The target is the cytochrome c oxidase copper chaperone from Basidiomycota.

Target sequence: MGWLWTSTSRDSDSDRGSISSSDSATASIEKANKFVTPLNPQGIKPCCACPETKKPRDDCFLRNGPPEPGSRAEQACQELIAQHRQCMANLGFTI

Starting minibinder: GKYSKTELYILLSQYPEEYLEILKENGADEELIKAYEDWIDNGMNYRKFQEIFDEVYEFIQKVLLKKS

Predicted structure:
Amino acid sequence: MGWLWTSTSRDSDSDRGSISSSDSATASIEKANKFVTPLNPQGIKPCCACPETKKPRDDCFLRNGPPEPGSRAEQACQELIAQHRQCMANLGFTI
Amino acid sequence: GKYSKTELYILLSQYPEEYLEILKENGADEELIKAYEDWIDNGMNYRKFQEIFDEVYEFIQKVLLKKS
Repeated sequence: MGWLWTSTSRDSDSDRGSISSSDSATASIEKANKFVTPLNPQGIKPCCACPETKKPRDDCFLRNGPPEPGSRAEQACQELIAQHRQCMANLGFTI
Repeated sequence: GKYSKTELYILLSQYPEEYLEILKENGADEELIKAYEDWIDNGMNYRKFQEIFDEVYEFIQKVLLKKS
């Protein structure tokens, strides 16, 4: 029930995007933002990072099953996995 | 089961903080809560999710299945 307001990330309901460009404001309010690093100077949370690459990857997993080594999903979704992994790595997240 | 590992991973990765609160409210061990928090903080990696899947699944199943 309450997750609707926190799920207003940039994916499925961009119309509400009142704070979509201001993730950095959240970092300032919470004492020390633990996500601020040289690769992620804005302190973007991993849950909200790289949504445009995460959505297609996740949809591919739903269609093809879990992305275990050697699985159908790993093979069928490998480009989408690589794109999201690269986007997250640009922010310093190893996935 | 009601949810596959893939469906649970995607569901939790969409609303990670909300489901963390559900784990806390349903008596999850502090170690599981810490592992879940670390999973969130490190980018919600599927491989790491597999390490906590069975325990997280059990708590989420309890909450969701009580409604059915």

Every structure and outcome described here is a prediction, and none rests on a binding measurement.

## Step 1: G43A

The binder mutation G43A leaves the ranking essentially unchanged, so the starting design remains the parent, the best design so far. The loop glycine only grazes target P46, M88 and I95, whereas alanine packs against P46 and F93. Lost packing on target F35 and P66 may offset that gain.

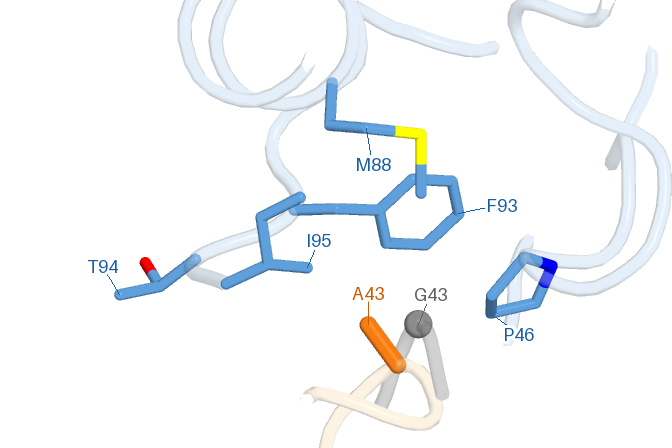
G43A near target P46 and F93, with the old side chain in gray, the new in orange and target residues in blue. Dashes in these pictures mark polar contacts in a single prediction; the description keeps to bonds found in a majority of the models.

## Step 2: M44L

M44L ranks level with the parent and is not kept. Leucine retains methionine's contact with target C47 and adds P46, while binder D41 leaves target F35. Either hydrophobic side chain seems to serve in this loop.

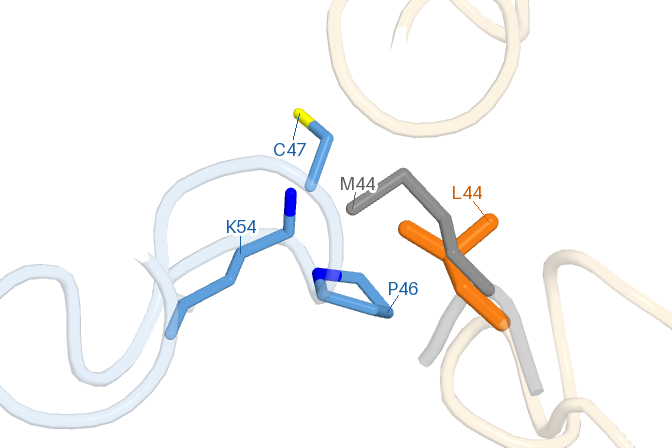
M44L beside target P46, C47 and K54.

## Step 3: T6A+S13D

T6A+S13D is predicted to stabilize the complex and becomes the parent. In helix 1, serine's hydrogen bond to target K54 gives way to aspartate salt bridges with K54 and R57 and a backbone hydrogen bond to K54. These plausibly outweigh the like charge of target D58 nearby.

At position 6, threonine packs on target F61 and L62, and alanine on L62 and G65. The pose shifts, and binder Y9 exchanges its hydrogen bond to target R57 for packing on P66 and P67. Neither mutation can be credited alone.

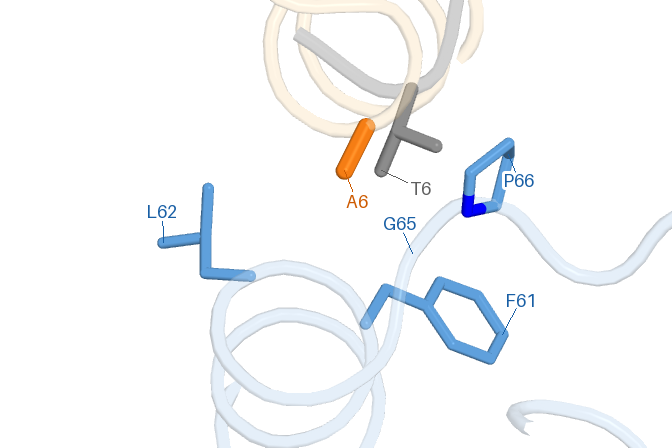
T6A among target F61, L62, G65 and P66.

## Step 4: Y46I

Y46I makes no appreciable difference to the ranking, and the parent stands. The helix 4 tyrosine rests on target P67 and hydrogen bonds to its backbone and to E74. Isoleucine meets target I95 instead, and binder F53 reaches target P66, so new packing may balance the lost polar contacts.

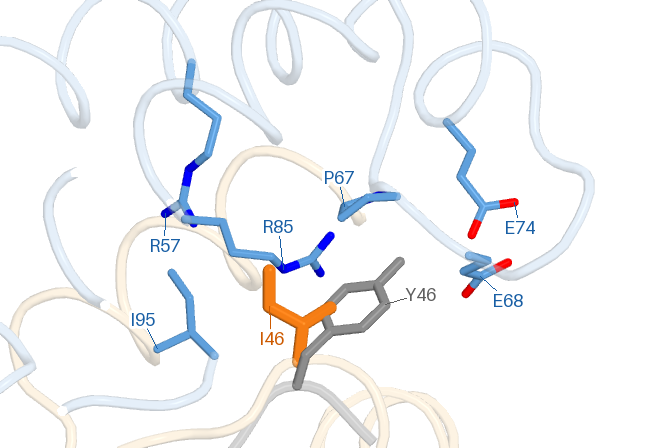
Y46I with target P67, E74 and I95.

## Step 5: G43N+M44R

With G43N+M44R the rank holds steady, and neither mutation is retained. Asparagine, like glycine, hardly engages the target. Arginine gives up methionine's packing on target P46 and C47 and merely brushes T94 and I95, which suggests that this packing is dispensable here.

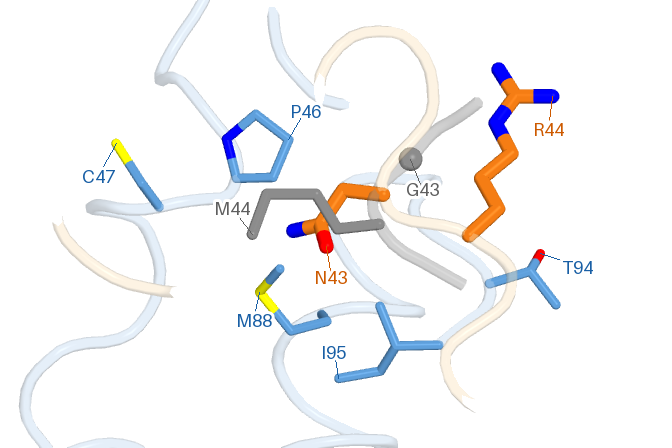
G43N+M44R near target P46, C47, T94 and I95, with the old binder laid onto the new pose.

## Step 6: Q50M

Q50M ranks higher and is carried forward. Glutamine in helix 4 hydrogen bonds to the backbone of target P67 and touches P69, while methionine lies along P67, E68 and P69. Binder F53 replaces Y9 against target P66. A flexible nonpolar chain probably suits this proline-rich loop better than an amide does.

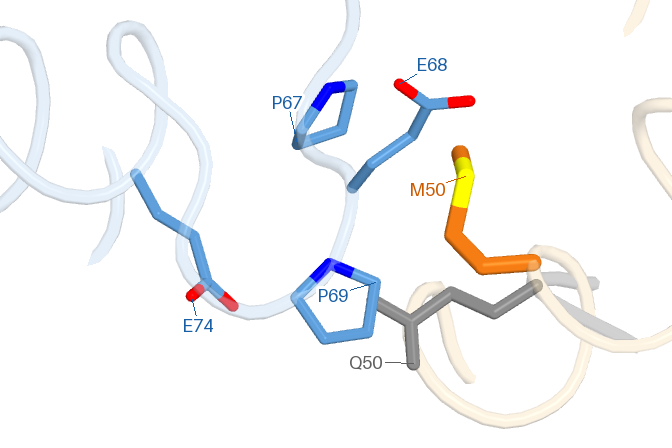
Q50M alongside target P67, E68 and P69.

## Step 7: N45D+Y46A

N45D+Y46A ranks lower and is dropped. Aspartate, which lacks asparagine's side-chain donor, loses the hydrogen bond to the backbone of target T94. Alanine forfeits tyrosine's packing on target P67 and I81 and its hydrogen bond to E74. The salt bridge from binder R47 to target E74 also goes. Either mutation could be responsible.

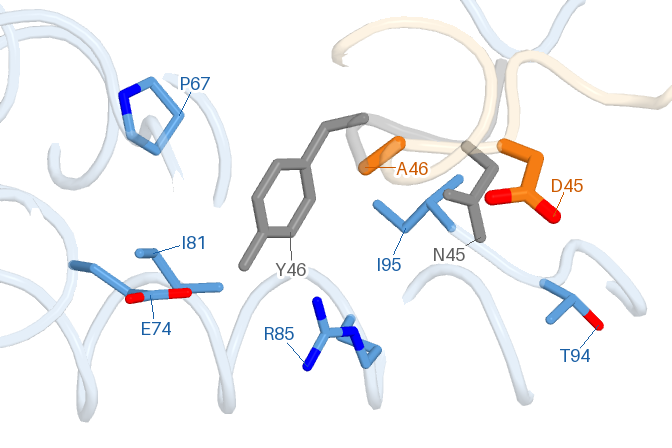
N45D+Y46A with target P67, E74, I81 and T94.

## Step 8: Y46I

Tried again on the parent that now carries M50, Y46I ranks better and is adopted. Isoleucine keeps tyrosine's contact with target P67 but not those with I81 and E74, and binder F53 gains packing on target E68. In step 4 the same side chain meets target I95 instead, so its value appears to depend on its neighbors in helix 4.

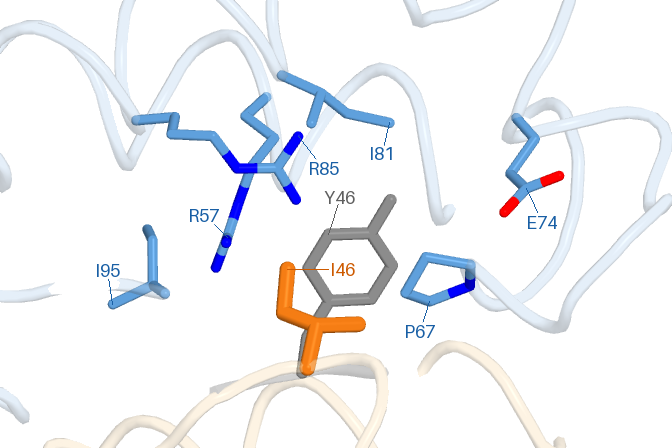
Y46I near target P67, E74 and I81.

## Step 9: R47Y

R47Y is predicted to destabilize the complex, so arginine stays. In this parent it has no lasting contact with the target, and tyrosine only skims target E74 and R85. The contacts do not explain the decline.

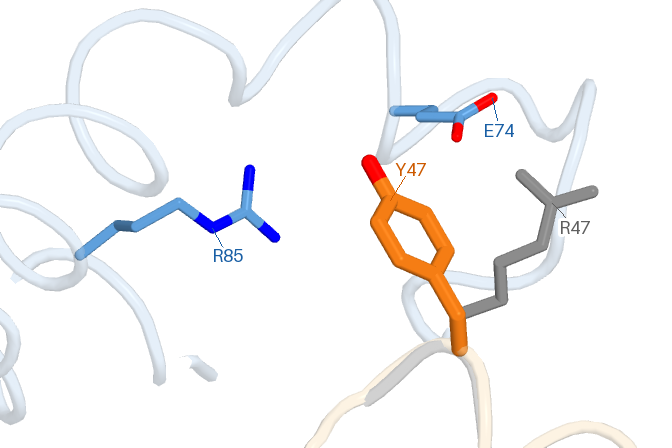
R47Y with target E74 and R85.

## Step 10: N45L

N45L ranks far lower and is discarded. Leucine packs against target T94 and I95 but cannot make asparagine's hydrogen bond to the T94 backbone. Binder D13, E17 and M44 also lose interactions with target K54, K45 and C47, respectively. Together with step 7, this suggests that the amide helps position the binder's loop.

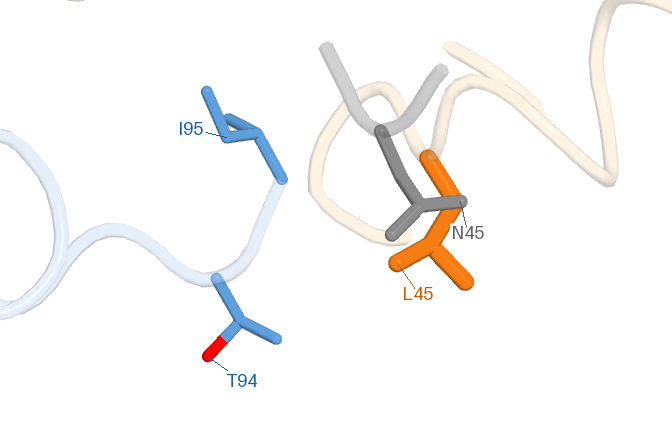
N45L beside target T94 and I95.

## Step 11: E7F+G43I

The pair E7F+G43I ranks much worse and is set aside. Both positions go from glancing contact to packing, phenylalanine on target L62 and isoleucine on target F93. However, binder N45 loses its bond to target T94, M44 leaves target C47, and F53 leaves target E68. A branched residue may distort a loop that accepts alanine or asparagine, though its effect is not isolated.

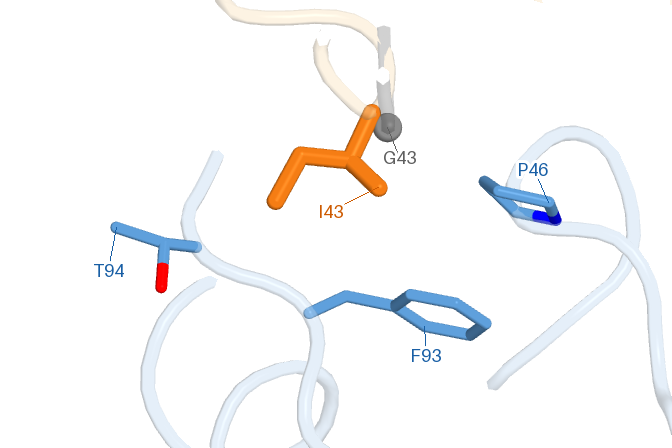
G43I near target P46, F93 and T94.

## Step 12: A6S

A6S ranks about the same, and the parent keeps alanine. Both side chains contact target G65 and P66, with serine touching F61 in place of L62, while binder F53 slips off target E68. The site seems to accept a small residue with or without a hydroxyl.

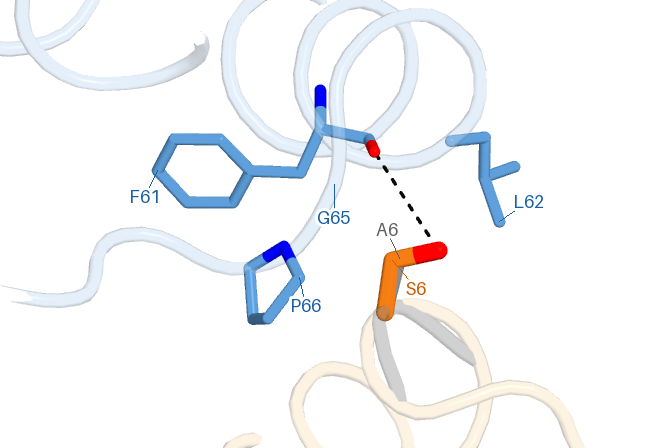
A6S among target F61, L62, G65 and P66.

## Step 13: P16V

P16V is predicted to destabilize the complex greatly and is rejected. Proline in helix 2 sits against target C47, which valine scarcely reaches. The pose shifts: binder Y9 moves from target P67 to R57, A6 leaves target L62, and D13 loses its backbone hydrogen bond to target K54. The rigid ring may set the backbone geometry as well as supply packing.

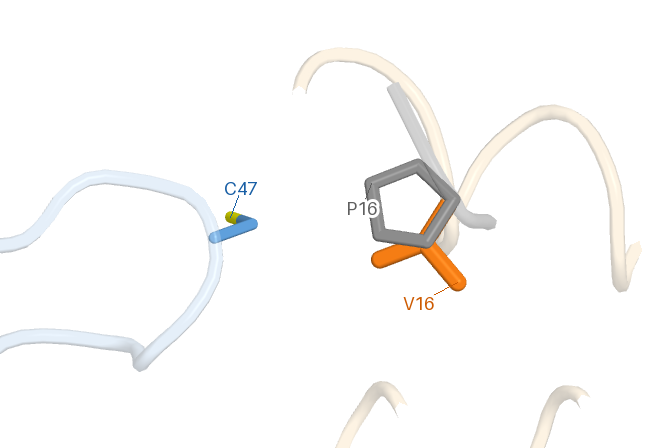
P16V next to target C47.

## Step 14: D13Q

D13Q ranks worse, leaving the parent in place. Neutral glutamine loses the salt bridges to target K54 and R57 and the backbone hydrogen bond, making only faint contact with target C47. Binder I46 also parts from target P67. This single change supports a role for negative charge opposite the basic pair.

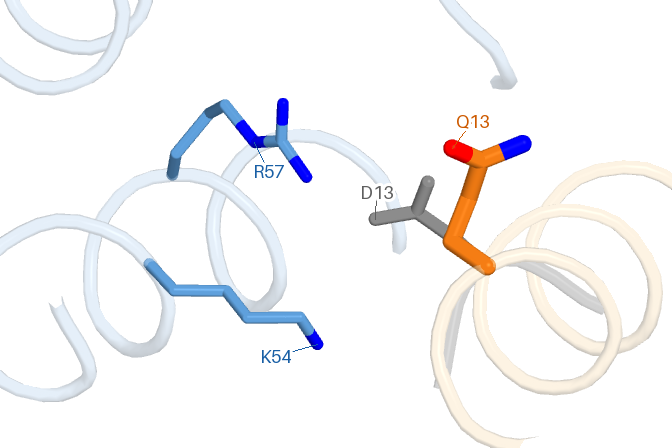
D13Q with target K54 and R57.

## Step 15: Y9K+D13I

Y9K+D13I ranks far below the parent and is not kept. Lysine trades tyrosine's packing on target F61 and P67 for contact with P66 and a salt bridge to E68. Isoleucine abandons target K54 and R57 for P67 as the pose shifts. Losing aspartate probably contributes, as in step 14, but the share of each mutation is unknown.

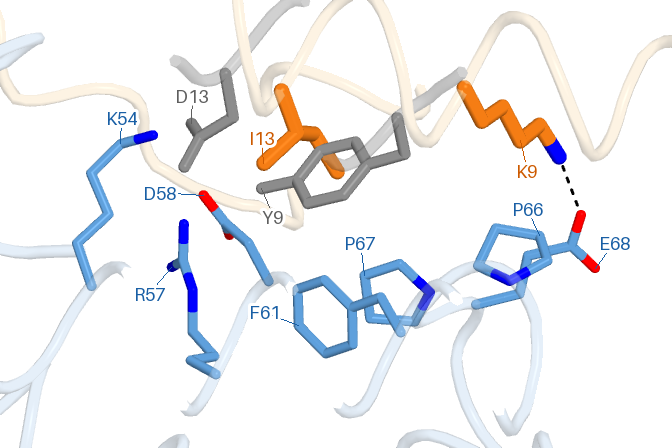
Y9K+D13I with target K54, R57, F61, P67 and E68.

## Step 16: I10V

I10V ranks higher and gives the new parent. Valine, a carbon shorter than isoleucine, packs on the same target residues, D58 and L62. It may fit more comfortably between the helices, but the contacts reveal no cause.

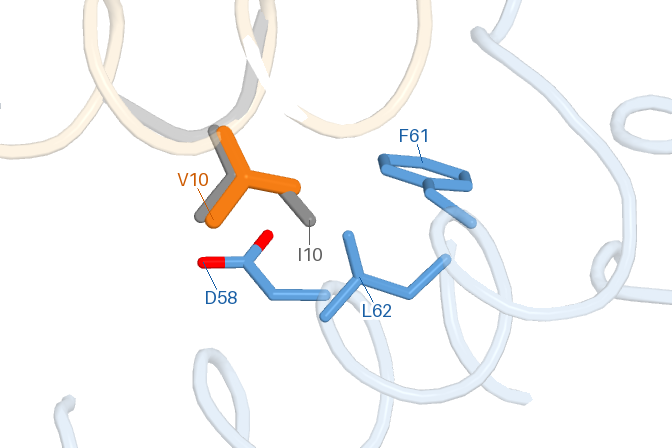
I10V beside target D58, F61 and L62.

## Step 17: V10S

With V10S the design ranks much lower, so valine is retained. Serine makes little contact with target D58 and L62, and binder D13 loses its backbone hydrogen bond to target K54. Position 10 appears to need some nonpolar bulk, which both valine and isoleucine supply.

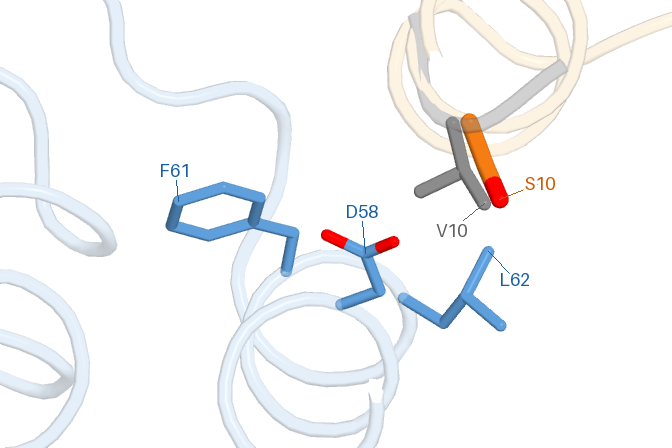
V10S beside target D58, F61 and L62.

## What the target favors

The best design comes from step 16, carries T6A+I10V+S13D+Y46I+Q50M and ranks far higher than the start.

Final sequence: GKYSKAELYVLLDQYPEEYLEILKENGADEELIKAYEDWIDNGMNIRKFMEIFDEVYEFIQKVLLKKS

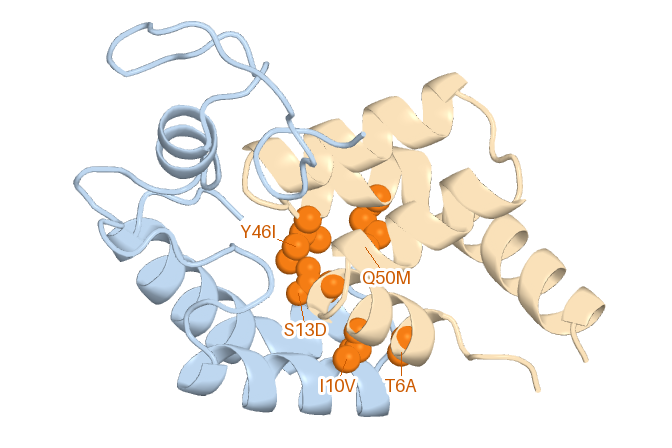
The final complex, with the target in pale blue, the binder in pale orange and side chains that differ from the start as orange spheres.

Along the target's helical face, the predictions favor aspartate at binder position 13 opposite K54 and R57, valine at 10 against D58 and L62, and a small residue at 6. On the target's proline-rich loop they favor nonpolar packing from methionine at 50 and, in its presence, isoleucine at 46. Binder Y9 spans these regions by contacting target F61 and P67.

Elsewhere, the predictions favor keeping binder P16 against target C47, binder N45 as a donor to the backbone of target T94 and, for unclear reasons, binder R47. Position 44 is more permissive. Binder K5, E17 and D41 form modelled salt bridges to target E68, K45 and K34, respectively, although no mutation tests them.

Changes to avoid are removing the charge at 13, shrinking 10 to serine, replacing proline 16 with valine, and adding bulk at 7 and 43 together. Extra hydrophobic contact is not expected to strengthen binding when it costs the hydrogen bond made by binder N45.